Fitting a nanobody to a LytTR family regulator

A tryptophan sits among a tyrosine, a lysine and a glutamate on one helix of our target, a LytTR family transcriptional regulator from Chitinophagaceae. The site also takes in other helices, short strands and loops. Every structure and outcome here is a computed view of the interface, not something measured in a lab.

Target: MMTTLMNEKDTKKRTRILVKKGVEYILLKLEDVVFFYTEEKLVFAIDKMKQKYVVDKNLSMLEAGLDNTVFFRANRKYIVNINFVKGYKPYQKVKLIVDMTLPDLNHSIIVSQETAPYFRKWIAEM

Starting nanobody: QVQLVESGGGLVQAGGSLRLSCAASGSSFSLRNHGWYRQAPGKQRELVAAITMLGDTVYADSVKGRFTLSRDNAKNTVYLQMNSLKPEDTAVYYCNVGGSPGYWGQGTQVTVSS

Co-folded model of the target and the binder:
């Protein structure tokens, strides 16, 4: 019984991530994260209220542990949450630009030519 | 559904090597991250190494330079080559597909004697 459940599906879901804002440590709900991004060798999370937090993990470490059905590594700078993706459109012919549901984020999320087929499949299968 | 079969664990002397294998079956293998986690008695499960669906690899600081993760897409198998093993590497090692919650193997014991 236990062995079968562990092989098929982990029934305990990680729902929060430890982040920092100033000197405070905060357990941020993953469902509220719009995207993670890198800037100046730091990693940040932006939540649905457009608040910015520091994450003490690099994007690749985050990517490995996040739910692949919800979060996608769009490029070296961004991991996006599908629940805040409005859509996408062509950018410079071979790339994609991601349209987010929240206005005025002031972030351009570009998917490279190499990654675009995977992003299209991810969107279509999710 | 993803089903995972782990192998390669065991007892080894410090400084030795082991190679763990995780064979995955089911659909969408190429659309998922694959990784190895470990859990020592009384400690929380920690990420050891992962390979993303796009091929990037990540390692915990404690294993960098000693462990190498590789992926054979034809066999739907991920390998963890563990070299220069230390007693502190002793743990149950779990294969993971799809992050959290994801799919997990049953675990394979790795014991490194001093």

Numbering runs sequentially along each chain, with no antibody scheme. Each round edits the best nanobody so far, called the template, and is compared with it.

Q: In round 1, is P101R with Y103N an upgrade or a downgrade?

A: A predicted downgrade. In CDR3, P101 rests against target D10, K13 and D67, and Y103 against target K9. The variant has no reliable placement, so the cause is unclear.

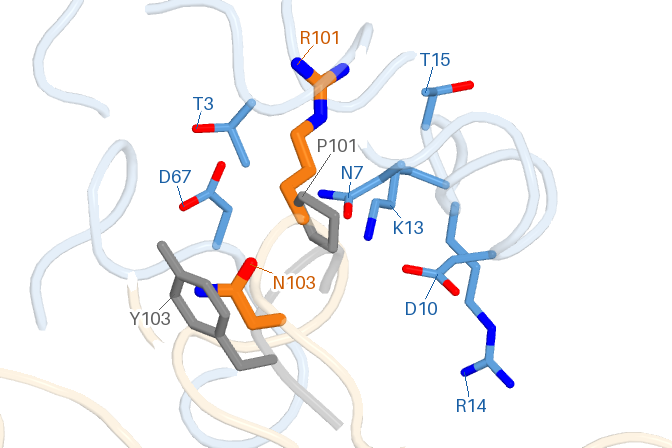
P101R and Y103N near target D10, K13 and D67, with old side chains gray, new ones orange and target residues blue. Throughout, dashed lines are the polar contacts of just the one model drawn; the text follows the consensus of the predictions, so the two can differ.

Q: Do L54G and S100L reduce affinity in round 2?

A: Yes, predicted affinity falls. CDR2's L54 touches target Y118, while CDR3's S100 hydrogen-bonds to the backbone of target R14 and G65. The edits remove a hydrophobic side chain and a hydroxyl, and no convincing complex emerges.

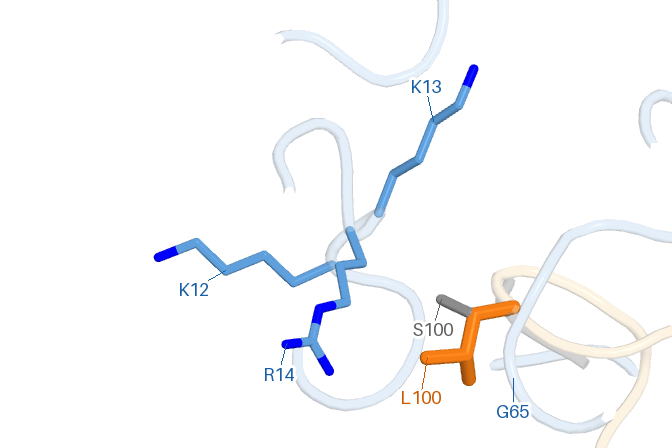
S100L near target K13, R14 and G65.

Q: Does round 3's pair, G98H and P101L, improve or worsen binding?

A: It worsens modelled binding. G98 skims the target's L66–N68 loop, and P101 meets the same loop at D67. Larger residues may crowd CDR3, but the variant's position is too uncertain to tell.

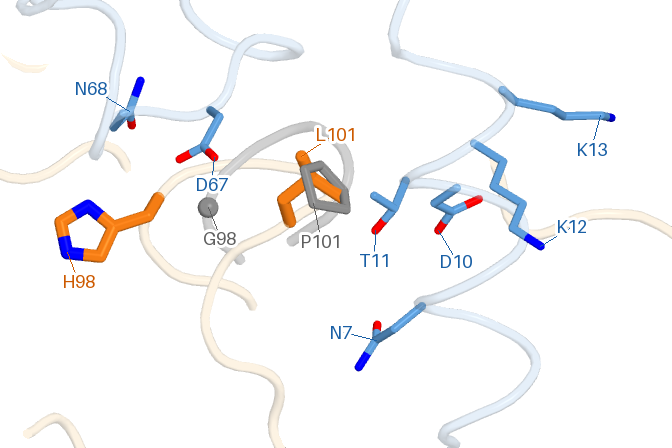
G98H and P101L near target D10, K13, D67 and N68.

Q: Does L54W with G102Y outperform the template in round 4?

A: No, it is predicted to underperform. Bulky rings replace the leucine against target Y118 and the CDR3 glycine whose backbone bonds to target D10. No dependable fit appears, and either edit could be responsible.

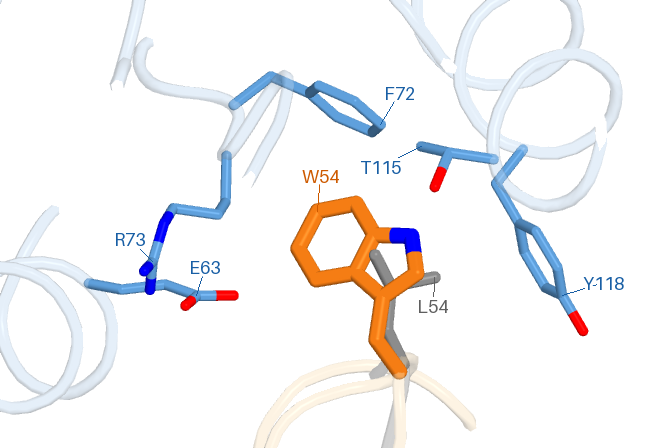
L54W, laid onto the earlier design's pose, near target F72, R73 and Y118.

Q: Does P101G enhance binding in round 5?

A: Yes, it enhances predicted binding and becomes the template. Proline presses on target D10, K13 and D67, whereas glycine only grazes K9, K13 and D67. Since direct contact shrinks, the benefit may come from a more flexible CDR3.

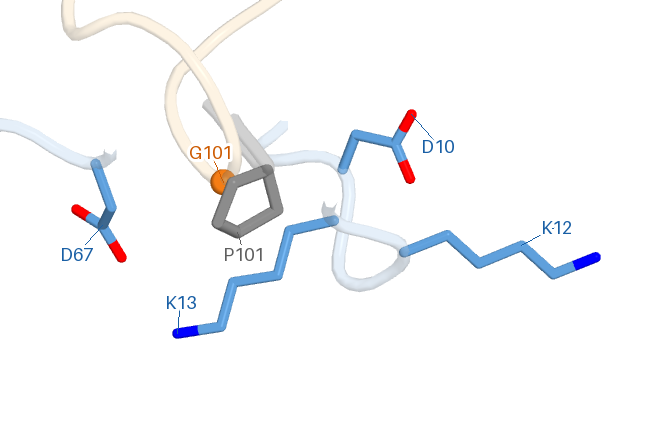
P101G near target D10, K13 and D67.

Q: Would S100Q and G102P, in round 6, make binding worse or better?

A: Worse, by prediction. S100 bonds to the backbone of target R14 and G65, and G102 to that of target D10, but neither replacement keeps steady contact. The nanobody shifts, and its N33, L54 and W104 lose contacts too. Proline's rigidity and missing backbone NH may contribute.

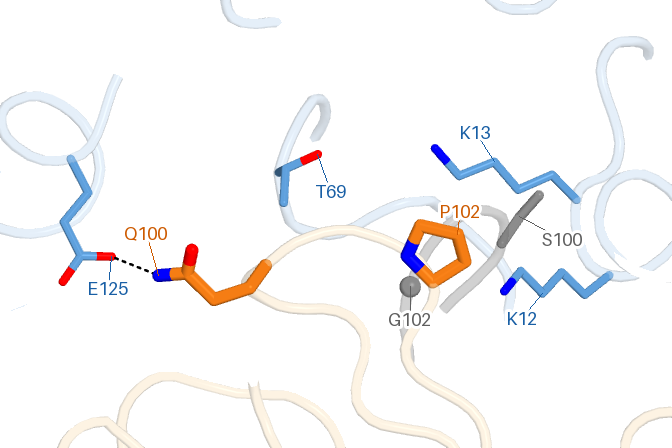
S100Q and G102P near target K12 and K13, with the old binder laid onto the new pose.

Q: Is round 7's L54H an upgrade or a downgrade?

A: A computed downgrade. In this template, L54 lies against the target's strand residues R73 and N75, while histidine touches target T115 instead. Leucine's branched, nonpolar shape seems to suit the strand better than a polar ring.

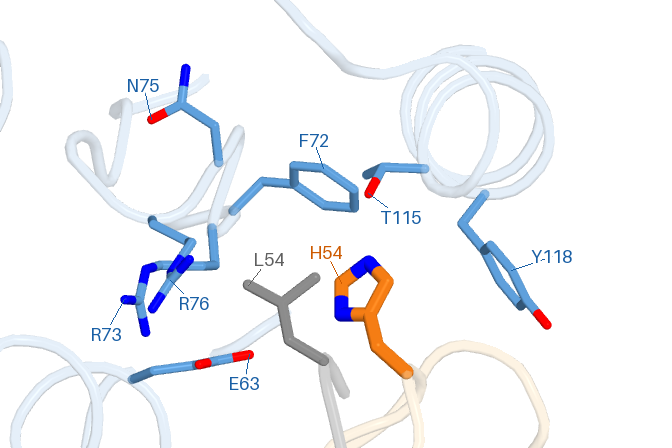
L54H near target R73, N75 and T115.

Q: Does D56R reduce affinity in round 8?

A: No, predicted affinity is about the same, so the template stays. CDR2's D56 hydrogen-bonds to target S60 and forms a salt bridge with target R76. Arginine pairs with target E63 instead, but sits near the like-charged target R73. Elsewhere, nanobody A50 gains contact while N33 and L54 lose some, so the trades plausibly cancel.

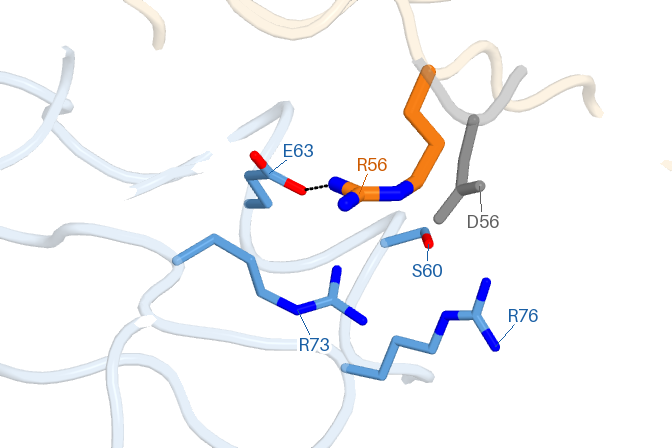
D56R near target S60, E63, R73 and R76.

Q: In round 9, do V58L and S100E improve or worsen binding?

A: They worsen it in the prediction. At CDR2 position 58, leucine touches target S60 and M61 just as valine does. Glutamate keeps the backbone bond to target G65 and gains a salt bridge to R14, but loses serine's bond to the R14 backbone and its contact with L66. Nanobody L54 also leaves target R73. The new charge pair apparently cannot cover these losses.

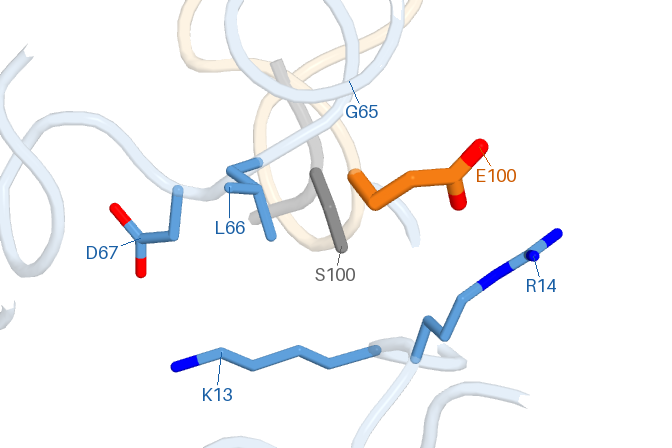
S100E near target R14, G65 and L66.

Q: Does G99T outperform the template in round 10?

A: No, it is predicted to do far worse. CDR3's G99 lightly brushes target A64, G65, L66 and N68, and with threonine the complex has no trustworthy arrangement. This spot probably needs glycine's small size or its unusual backbone angles.

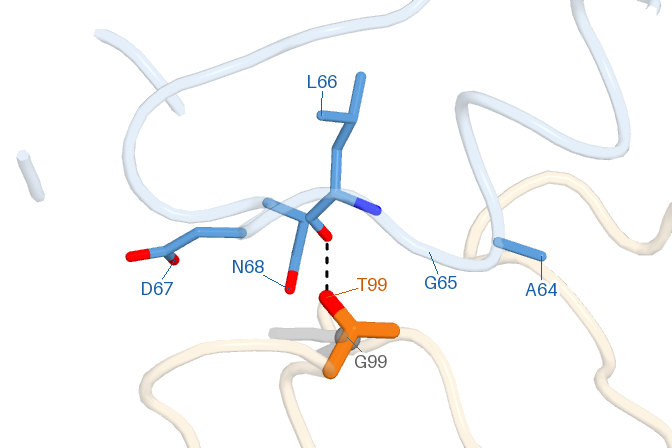
G99T near target A64, G65, L66 and N68.

Q: Does round 11's L31S with V58W enhance binding?

A: No, modelled binding drops sharply. CDR1's L31 leans on target Y118, K121 and E125, and V58 on target S60 and M61. Shrinking one and enlarging the other could leave a gap and a clash, though no reliable structure emerges to show it.

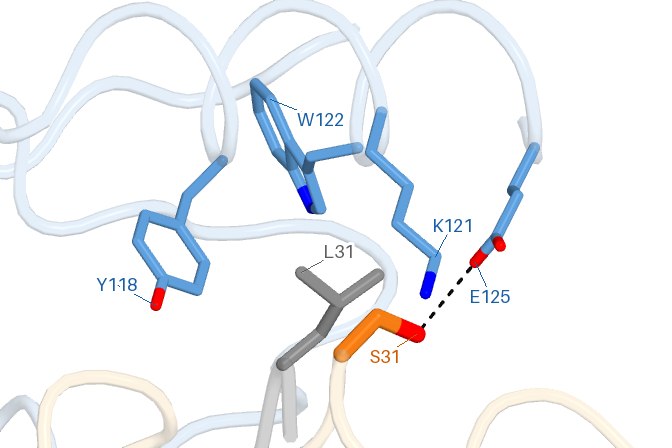
L31S near target Y118, K121, W122 and E125.

Q: Would L31F and D56F make binding worse or better in round 12?

A: Worse, as computed. F31 reaches target W122 and keeps E125, but gives up Y118 and K121. F56 lies against target R73 and R76, without aspartate's salt bridge or its bond to S60. The new aromatic contacts seem a poor exchange.

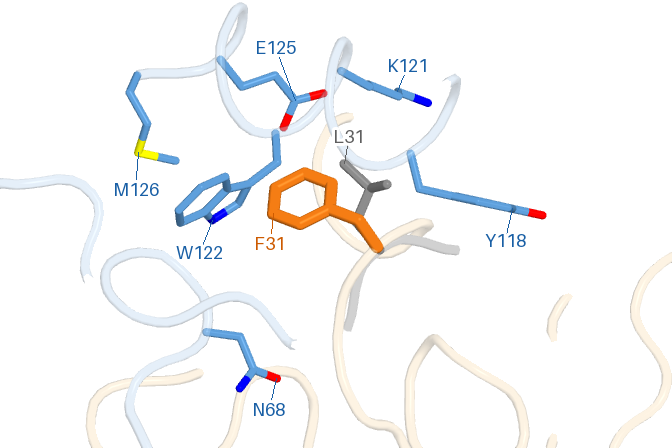
L31F near target Y118, K121, W122 and E125.

Q: In round 13, is R32K with M53N an upgrade or a downgrade?

A: A predicted upgrade, and the new template. CDR1's R32 only grazes target N68 and T69, whereas lysine settles against target Y118. In CDR2, N53 keeps the backbone bond to target E63 and trades methionine's contact with F72 for a hydrogen bond to the R73 backbone.

The nanobody shifts, bringing its S30 against target K121 and W122 and into a hydrogen bond with E125. That may outweigh the contacts lost at nanobody L31, N33 and S100, though neither edit can be credited alone.

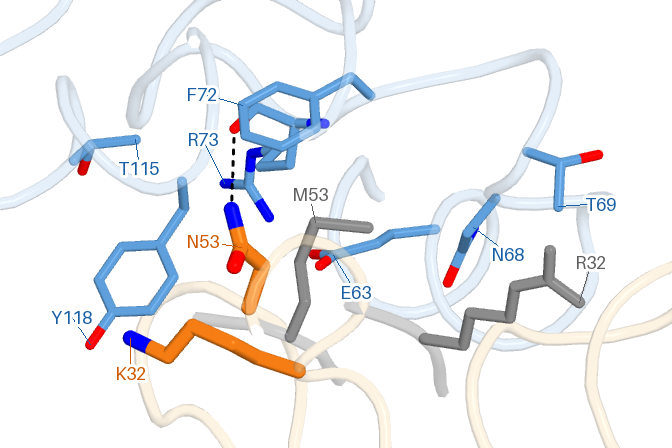
R32K and M53N near target E63, F72, R73 and Y118.

Q: Do G98M and S100Y reduce affinity in round 14?

A: Yes, the predicted loss is large. G98 now pairs backbones with target N68, and S100 bonds to the backbone of target L66 and D67. The variant cannot be placed reliably, perhaps because the added bulk keeps the loops apart.

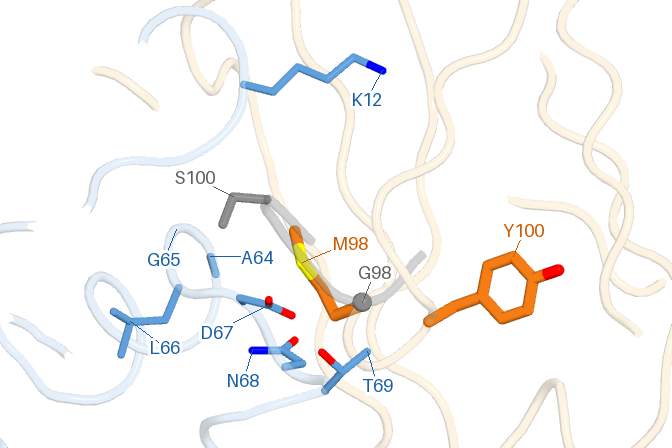
G98M and S100Y, laid onto the earlier design's pose, near target L66, D67 and N68.

Q: Do round 15's F29M and T52L improve or worsen binding?

A: They improve modelled binding, and both join the template. CDR1 position 29 stays only lightly in touch with the target's Y118 helix. In CDR2, leucine keeps threonine's contacts with target S60 and E63 and also reaches A64, a natural nonpolar partner. Nanobody Q39 meets target D10, and S100 bonds to the target's G65 backbone again. Closer packing may help, but the edits' shares are unknown.

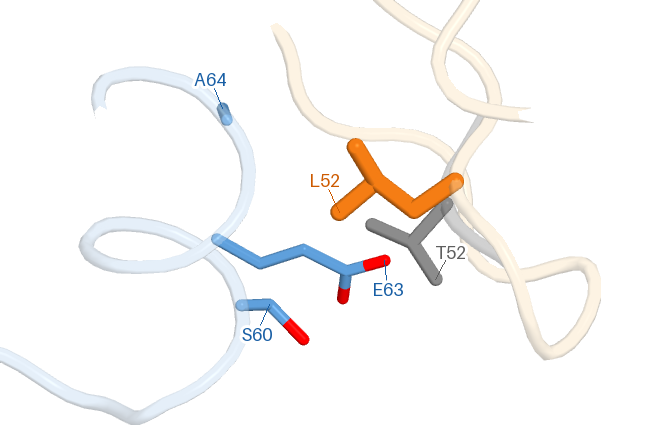
T52L near target S60, E63 and A64.

Q: Does L52T with G98M outperform the template in round 16?

A: No, it underperforms in the prediction. Restoring threonine loses target A64. M98 keeps the backbone bond to target N68 and touches N68 and T69, so methionine can fit here. However, the nanobody shifts and its S30 loses target K121, W122 and E125, which may explain the decline.

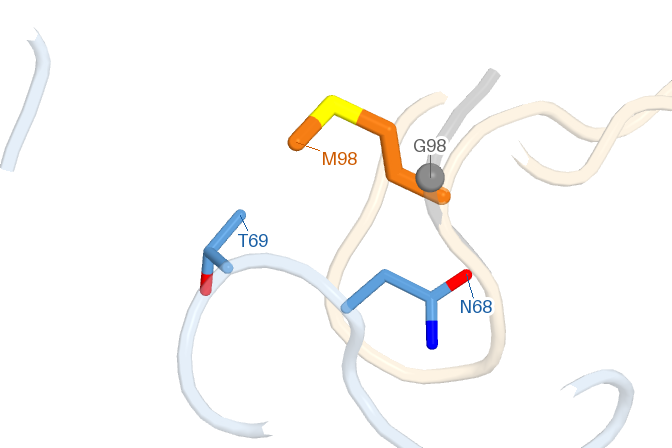
G98M near target N68 and T69.

The best design overall comes from round 15. It carries F29M, R32K, T52L, M53N and P101G, and is predicted to bind far better than the start, with a confidently modelled interface.

Final nanobody: QVQLVESGGGLVQAGGSLRLSCAASGSSMSLKNHGWYRQAPGKQRELVAAILNLGDTVYADSVKGRFTLSRDNAKNTVYLQMNSLKPEDTAVYYCNVGGSGGYWGQGTQVTVSS

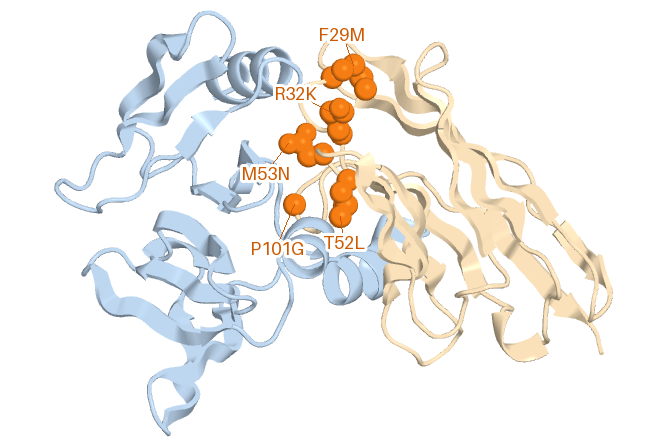
The whole final complex, with the target pale blue, the binder pale orange and side chains that differ from the start as orange spheres.

So what does this target want? The predictions favor a small, flexible CDR3 that bonds to the target's G65–N68 backbone, with glycine at 98, 99 and 101 and serine at 100. Every replacement of S100 fares worse, though always alongside another edit.

In CDR2, they favor aliphatic L52 and V58 along the target's S60–A64 helix, L54 against target R73, N75 and R76, and polar N53 for backbone bonds. Position 56 tolerates either charge. In CDR1, small polar S30 meets target K121, W122 and E125, K32 lies on target Y118, L31 touches target N68, and N33 bonds to target E63, A64 and N68. Framework Y37, Q39, L47 and W104 extend the interface.

The predictions argue most directly against threonine at 99 and histidine at 54. From the paired edits, they also suggest avoiding bulk in CDR3, and aromatic rings or salt bridges that displace existing hydrogen bonds.